Mutating a nanobody against nucleoid-associated protein A9Q86_08975

The target is nucleoid-associated protein A9Q86_08975 from Flavobacteriales.

Target sequence: MFGDMMGMMGKLKETQKKVEATKERLHNVLIDMNSHDEKVKVTITANRTLKSITIDDELLQDKDMLEDYLILTINKAIARATTVHETEVSAVAKEGMPNIPGMDMFK

Starting nanobody, numbered sequentially along the chain: QVQLVESGGGLVQAGGSLRLSCAASGRLFSYFIMAWFRQAPGKEREFVAAVQSDGSTDYADSVKGRFTISRDNAKNTVFLQMNSLKPEDTAVYYCAAFLSEDDYRQVDNPDYWGQGTQVTVSS

Folding the sequences together gives this model.
């Protein structure tokens, strides 16, 4: 029992380090999200940091329309980045935490 | 916020016709790709038809030649004319709108969904 707990604690620490390394790597994962007509183009990291926004000059003539395009496109980019982030982190966490017989004894 | 409201669903006999409407709020309608999806009981939501902002259309293979999508930008409305209906067309039909994504066949990509309208085709 104590050896099993110490082994599990070691796996938890290793997994935590892998998760943090994954989050650092995701800073360099770029996601492009464009309006369907490409009048707004957004690039964001998987850590949800915006890198660039490109706006078609046509939208500059209508402030309210530009704002609506930006809100929709940027929010979609954030949602896509969030999905990528969660998928990558979850995959690493699941690999490090296999089912261990007797885990229910921790209840 | 854009709201999409479907109407025109109901019960119809096989071989019959039905016309669905989807009214959209807001000023962006003419810029949206508009689409219909459907979901039968126990099945995943699937693409039915789309009409792009330029008027071009696309259809799922299962409905080509029977269904016609159209839009009226003056009324902020998209329509689905459904002819030669079959029992397998029984589903809740959903209106969807796209601005921030051009892959309109993907169920995860709409910016807005309607509440759905039931279509039941009896044999």
């Amino acid at each position: 029992m104590f050896g099993d707990m110490m082994g599990m604690m070691g796996k938890l620490k290793e997994t935590q380090k892998k998760v943090e390394a994954t989050k650092e790597r995701l800073h360099n994962v770029l996601i492009d999200m464009n309006s369907h007509d490409e009048k707004v183009k957004v690039t964001i990291t998987a850590n949800r940091t915006l890198k660039s926004i490109t706006i078609d000059d046509e939208l500059l003539q209508d402030k309210d329309m530009l704002e609506d395009y930006l809100i929709l496109t940027i929010n979609k980019a954030i949602a896509r980045a969030t999905t990528v982030h969660e998928t990558e982190v979850s995959a690493v966490a699941k690999e490090g935490m296999p089912n261990i017989p007797g885990m229910d004894m921790f209840k | 916020q854009v709201q999409l409201v479907e109407s025109g669903g109901g019960l119809v006999q096989a071989g019959g016709s039905l016309r669905l409407s989807c009214a959209a709020s807001g000023r962006l309608f003419s810029y949206f790709i508009m689409a219909w999806f459907r979901q039968a009981p126990g099945k995943e939501r699937e693409f039915v038809a789309a009409v792009q902002s330029d008027g071009s259309t696309d259809y799922a293979d299962s409905v080509k030649g029977r269904f016609t999508i159209s839009r009226d930008n003056a009324k902020n409305t998209v329509f689905l004319q459904m002819n030669s209906l079959k029992p397998e067309d029984t589903a809740v039909y959903y209106c969807a709108a796209f601005l921030s994504e051009d892959d309109y066949r993907q169920v995860d990509n709409p910016d807005y969904w309607g509440q759905g309208t039931q279509v039941t085709v009896s044999s």

Every structure and binding effect described here is computed rather than measured.

Step 1. If you make L28I in this binder, predicted binding goes down. The binder's Leu28, in CDR1, rests against target Met65 and Asp68. Isoleucine is just as hydrophobic but branches nearer the backbone, which may fit poorly here. The variant has no reliable modelled position on the target, so the parent sequence stays.

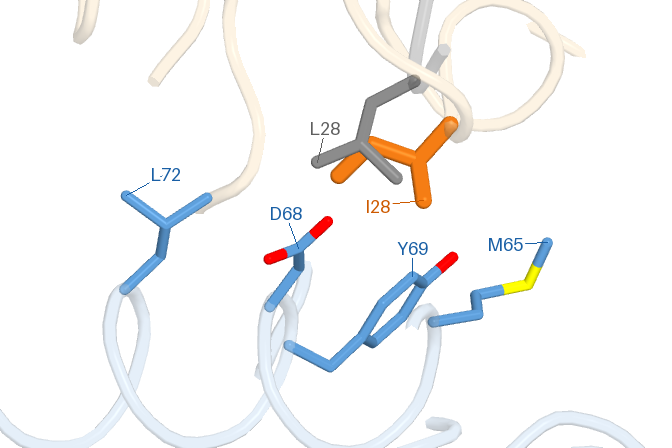
L28I near target Met65, Asp68, Tyr69 and Leu72, with the old side chain gray, the new one orange and target residues blue. Only one of the repeated predictions is pictured each time, with dashes for its possible hydrogen bonds; the description keeps to bonds found in a majority of the models.

Step 2. Once S100F, N109D and P110Y are adopted in CDR3, the binder is predicted to bind more loosely. Ser100 lies against target Leu72 and Lys76, while the backbones of Asn109 and Pro110 hydrogen-bond to that lysine. Two aromatic rings and a new charge leave the binding mode uncertain, and we cannot single out one mutation. All three are dropped.

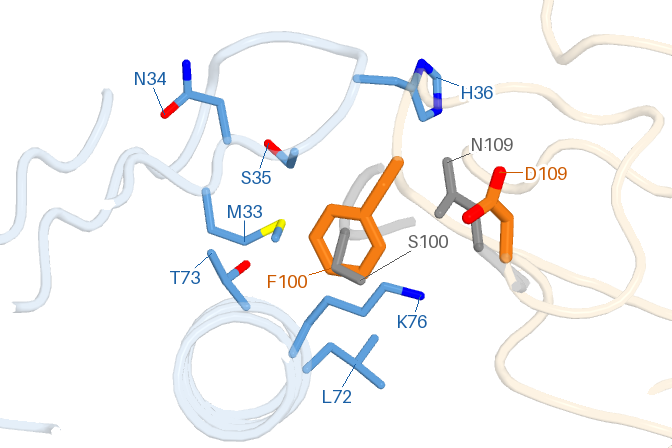
S100F and N109D with target His36, Leu72, Thr73 and Lys76.

Step 3. Against the parent sequence, the N109K variant loses on predicted affinity. The binder's Asn109 reaches target Lys76 through its backbone, which lysine could also do. The added positive charge may be unwelcome beside Lys76, though the modelled complex is too uncertain to show this. Asn109 stays.

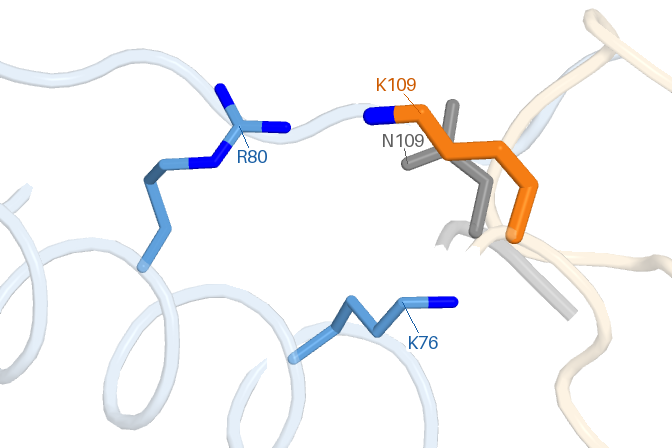
N109K with target Lys76 and Arg80.

Step 4. Introducing R27D and L28F into CDR1 lowers the binder's predicted affinity. Arg27 touches target Asp64, so aspartate would bring like charges together, and phenylalanine adds bulk where Leu28 meets target Met65 and Asp68. Either could matter, but no dependable arrangement emerges, and neither is kept.

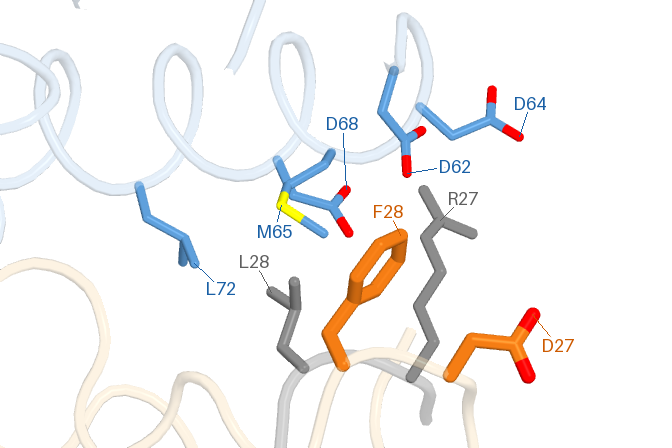
R27D and L28F with target Asp62, Asp64, Met65 and Asp68.

Step 5. If you make S100G, binding is expected to go down. Glycine removes the small side chain that the binder sets against target Leu72 and Lys76, and makes CDR3 more flexible. That may be why the variant finds no clear seat on the target. The mutation is discarded.

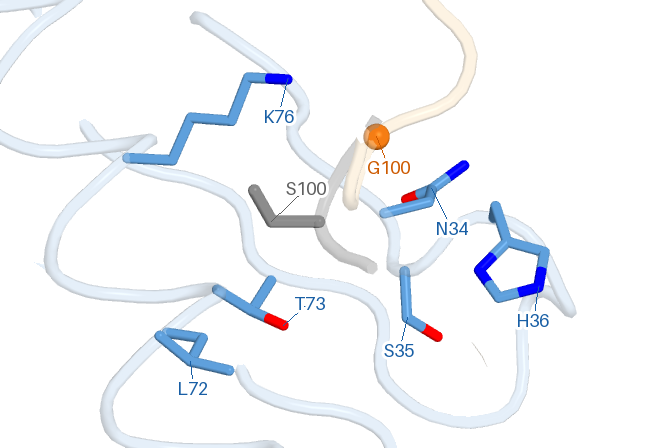
S100G with target His36, Leu72, Thr73 and Lys76.

Step 6. With R27N adopted, the binder is predicted to bind about as before. Asparagine is shorter than arginine and uncharged, so the tie suggests that the binder's positive charge near target Asp64 is not essential. Its own contacts cannot be placed reliably, and the parent sequence keeps Arg27.

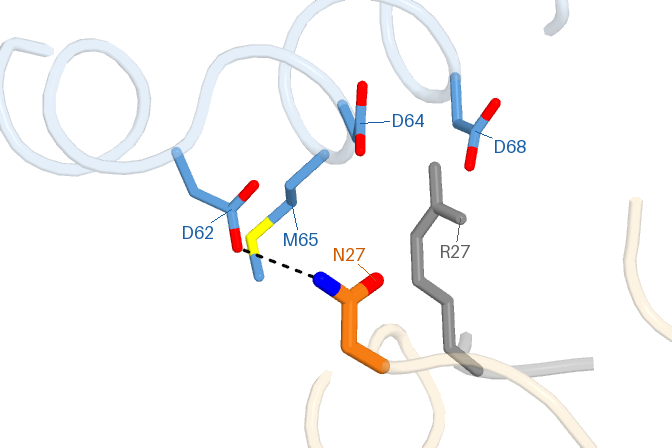
R27N with target Asp62, Asp64, Met65 and Asp68.

Step 7. Against the parent sequence, P110Y alone loses on predicted affinity. The binder's Pro110 offers a backbone hydrogen bond to target Lys76, and its rigid ring may hold the loop in shape for it. With tyrosine, the docking becomes uncertain. This mutation could have contributed to the loss in step 2, and proline stays.

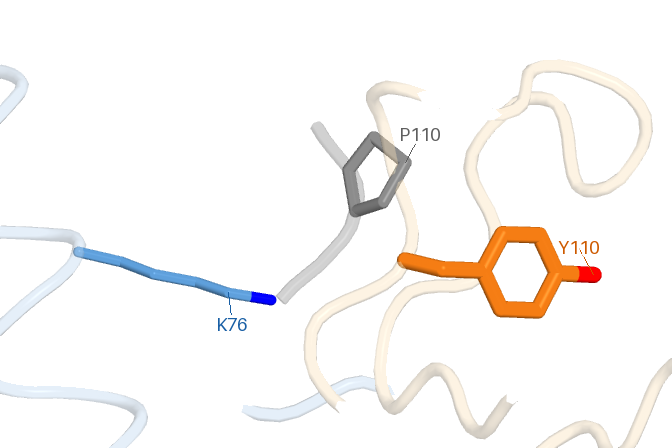
P110Y with target Lys76.

Step 8. Introducing E101L into CDR3 leaves predicted affinity roughly unchanged. Glu101 only grazes target Met33, Asn34, His36 and Arg80, so there may be little to lose by swapping its charge for a hydrophobic group. Where the leucine would sit is unclear, and it is not carried forward.

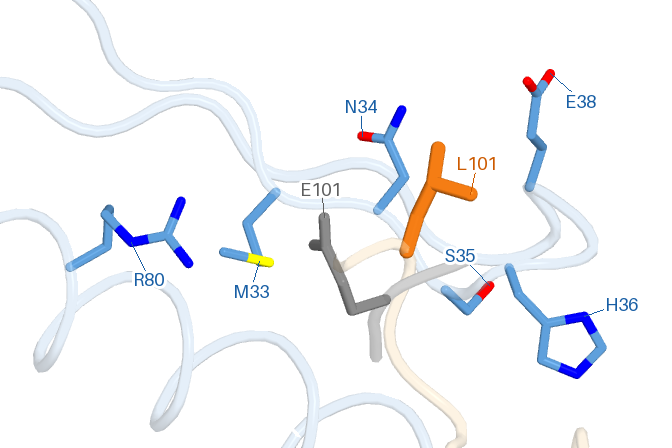
E101L with target Met33, Asn34, His36 and Arg80.

Step 9. If you make S100T, predicted binding goes up. The binder's Thr100 keeps serine's contacts with target Leu72 and Lys76, adds Thr73, and hydrogen-bonds to Lys76. Binder Leu28 also gains target Tyr69. Threonine retains the hydroxyl and adds a methyl group, apparently filling space that glycine and serine leave open. This becomes the parent sequence.

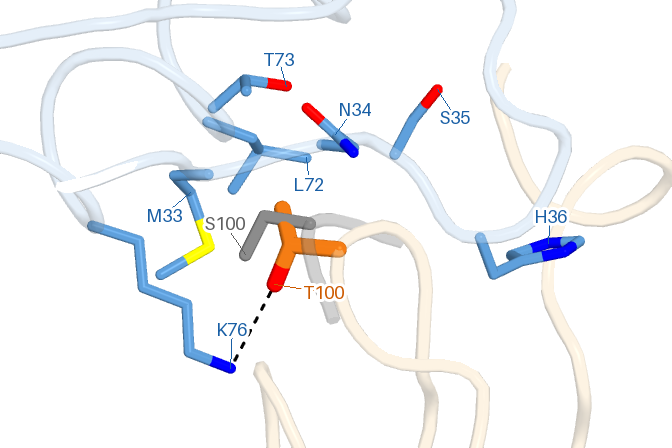
S100T with target His36, Leu72, Thr73 and Lys76.

Step 10. Once L28R, Y31F and F32Q are adopted in CDR1, the binder is expected to bind far more loosely. In the parent sequence, Leu28 touches target Asp68 and Tyr69, Tyr31 touches Met65 and hydrogen-bonds through its backbone to His36, and Phe32 brushes His36. Making two hydrophobic positions polar may unsettle the loop, but the variant cannot be placed reliably and the effects cannot be separated. None is kept.

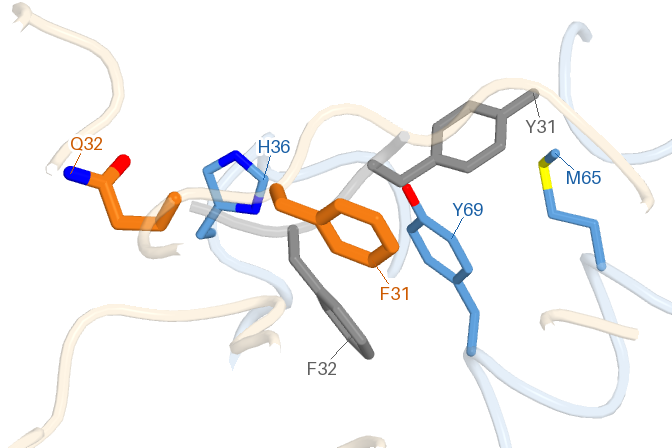
Y31F and F32Q with target His36, Met65 and Tyr69.

Step 11. Against the parent sequence, the Y31H variant roughly ties on predicted affinity. The binder's His31 preserves the backbone bond to target His36 and the contact with Met65, and its smaller, polar ring now touches and hydrogen-bonds to Tyr69. Meanwhile, binder Thr100 loses target Leu72, perhaps offsetting the gain. The parent sequence is unchanged.

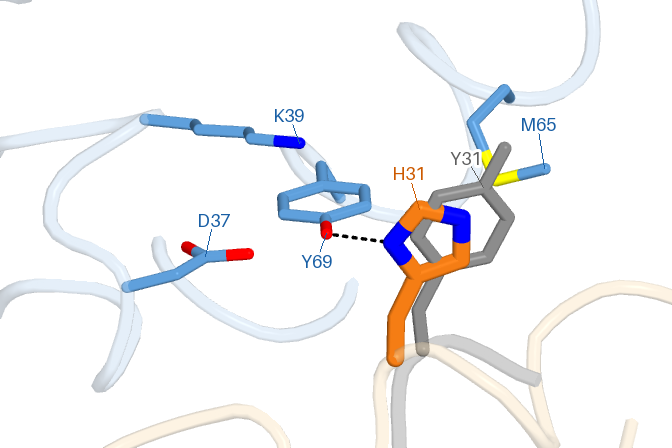
Y31H with target Asp37, Lys39, Met65 and Tyr69.

Step 12. Introducing L28I, Y31H and Y112L together raises predicted affinity. The binder's Ile28 keeps target Asp68 and Tyr69, His31 again bonds to Tyr69, and Leu112 in CDR3 takes over tyrosine's contact with Leu72. Elsewhere, binder Val2 reaches target Asp68, Phe32 reaches Leu72 and the Phe98 backbone bonds to His36, while Thr100 loses Leu72. The loops seem to settle differently. L28I lost in an earlier background, Y31H tied, and Y112L has no solo test, so the credit goes to the trio, which joins the parent sequence.

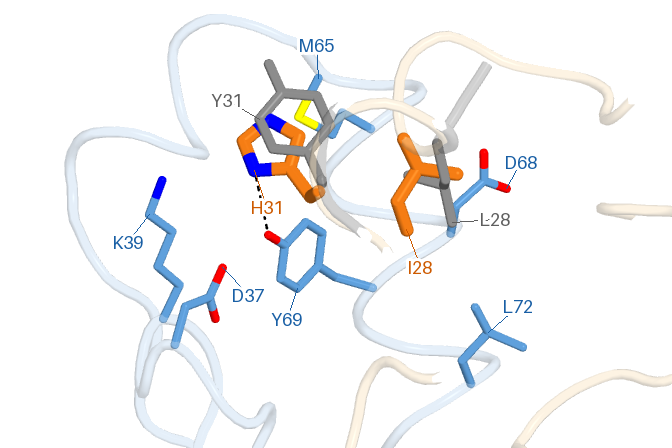
Y31H and L28I with target Met65, Asp68, Tyr69 and Leu72.

Step 13. If you make I28Y and I33T in CDR1, predicted binding goes down sharply. The binder's Tyr28 touches target Met65 and hydrogen-bonds to Asp68 but gives up Tyr69, and the smaller, more polar Thr33 loses isoleucine's hold on His36. Binder His31 stops packing against target Tyr69, Phe98 loses its bond to His36, and Leu99 leaves Ser35. One new hydrogen bond apparently cannot repay these losses, and both mutations are dropped.

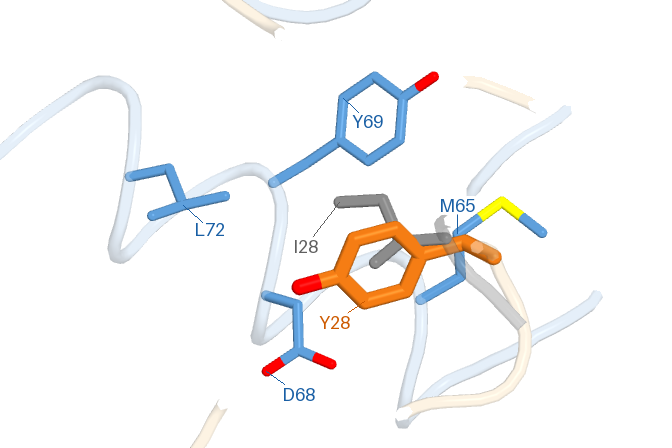
I28Y with target Met65, Asp68, Tyr69 and Leu72.

Step 14. With L99I adopted in CDR3, the binder is predicted to bind more loosely. Ile99 keeps the backbone-to-backbone bond with target His36 and the contacts with Tyr69 and Leu72, but misses Ser35. Binder His31 loses its backbone bond to His36, although Arg27 gains contacts with target Asp64 and Asp68. Leucine's shape seems to suit this spot better, and it stays.

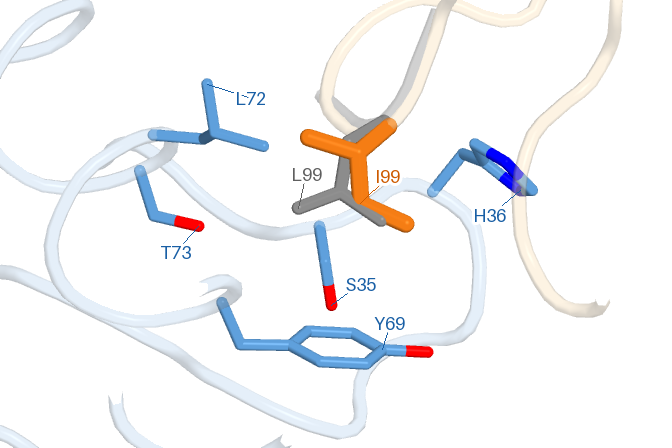
L99I with target Ser35, His36, Tyr69 and Leu72.

Step 15. Against the parent sequence, the variant with G26R and E101S wins on predicted affinity. In CDR1, Gly26 makes no lasting target contact, whereas Arg26 lies against target Asp68 and forms a salt bridge with it. Ser101 gives up the bridge that Glu101 makes to target Arg80 in this background, and only skims His36. Binder Arg27 and Ile28 gain target Met65, and the Pro110 backbone bonds to Lys76. The new charge pair plausibly helps, but neither mutation is tested alone. Both are carried forward.

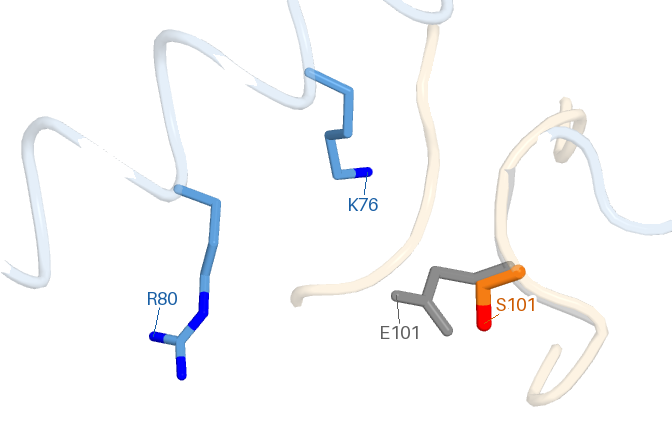
E101S with target Lys76 and Arg80.

Step 16. Introducing D111F into CDR3 greatly lowers predicted affinity. The binder's Asp111 forms a salt bridge with target Lys76, which a bulky, uncharged ring cannot replace. That loss probably explains why the variant has no well-defined binding mode. Asp111 stays.

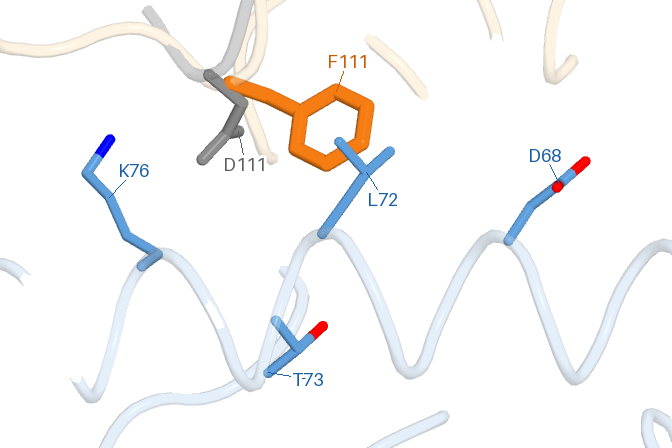
D111F laid onto the parent sequence's pose, with target Asp68, Leu72, Thr73 and Lys76.

Step 17. If you make H31R, N109E and D111W, binding is expected to fall steeply. These replace the binder ring that bonds to target Tyr69, add a charge where the backbone meets target Lys76, and again remove the salt bridge to that lysine. The resulting complex is uncertain. Step 16 makes the loss of Asp111 a likely contributor, though the others may matter too. None is kept.

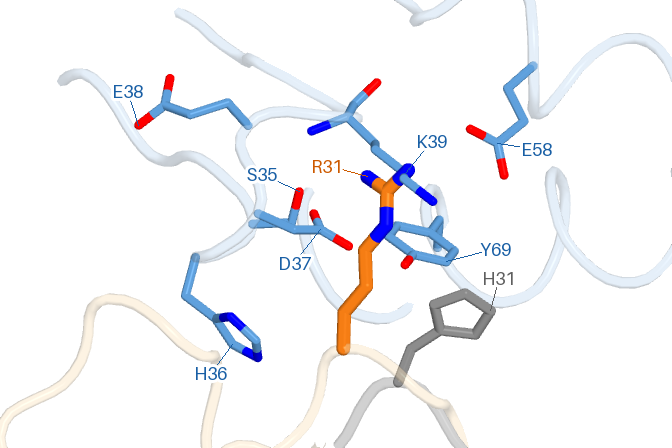
H31R laid onto the parent sequence's pose, with target His36, Asp37, Lys39 and Tyr69.

The best design comes from step 15 and carries G26R, L28I, Y31H, S100T, E101S and Y112L. It has a confidently modelled interface and is predicted to bind far better than the starting nanobody.

Final sequence: QVQLVESGGGLVQAGGSLRLSCAASRRIFSHFIMAWFRQAPGKEREFVAAVQSDGSTDYADSVKGRFTISRDNAKNTVFLQMNSLKPEDTAVYYCAAFLTSDDYRQVDNPDLWGQGTQVTVSS

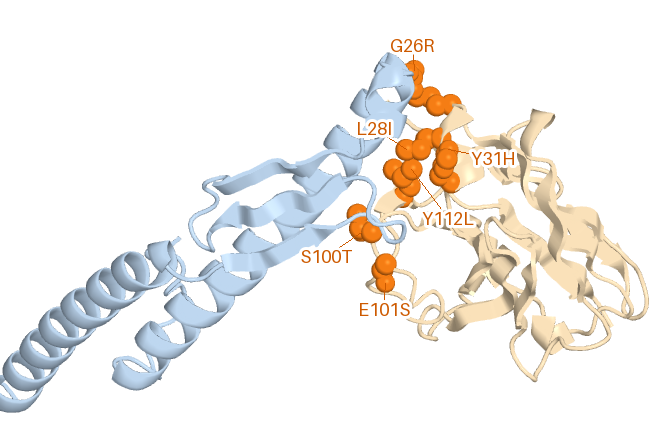
The final complex, with the target pale blue, the binder pale orange and side chains that differ from the start as orange spheres.

So what does this target want? Along its helical surface at Met65, Tyr69 and Leu72, the predictions favor well-fitted hydrophobic side chains: binder Ile28, Phe32, Leu99 and Leu112, with His31 adding a hydrogen bond to Tyr69. Target His36 is held through the backbones of binder His31 and Leu99. At binder position 100, small, hydroxyl-bearing threonine is preferred, ending up against target Met33, Asn34, Thr73 and Lys76.

The predictions also favor complementary charges. Binder Arg26 and Arg27 pair with target Asp68 and Asp62, and Asp111 pairs with Lys76, supported by the backbones of Asn109 and Pro110. Binder positions 27 and 101 appear relatively tolerant. Avoid aromatic rings at 110 and 111, lysine at 109, glycine at 100 and isoleucine at 99. Large residues at 28 and threonine at 33 also look risky, though they appear only in combinations.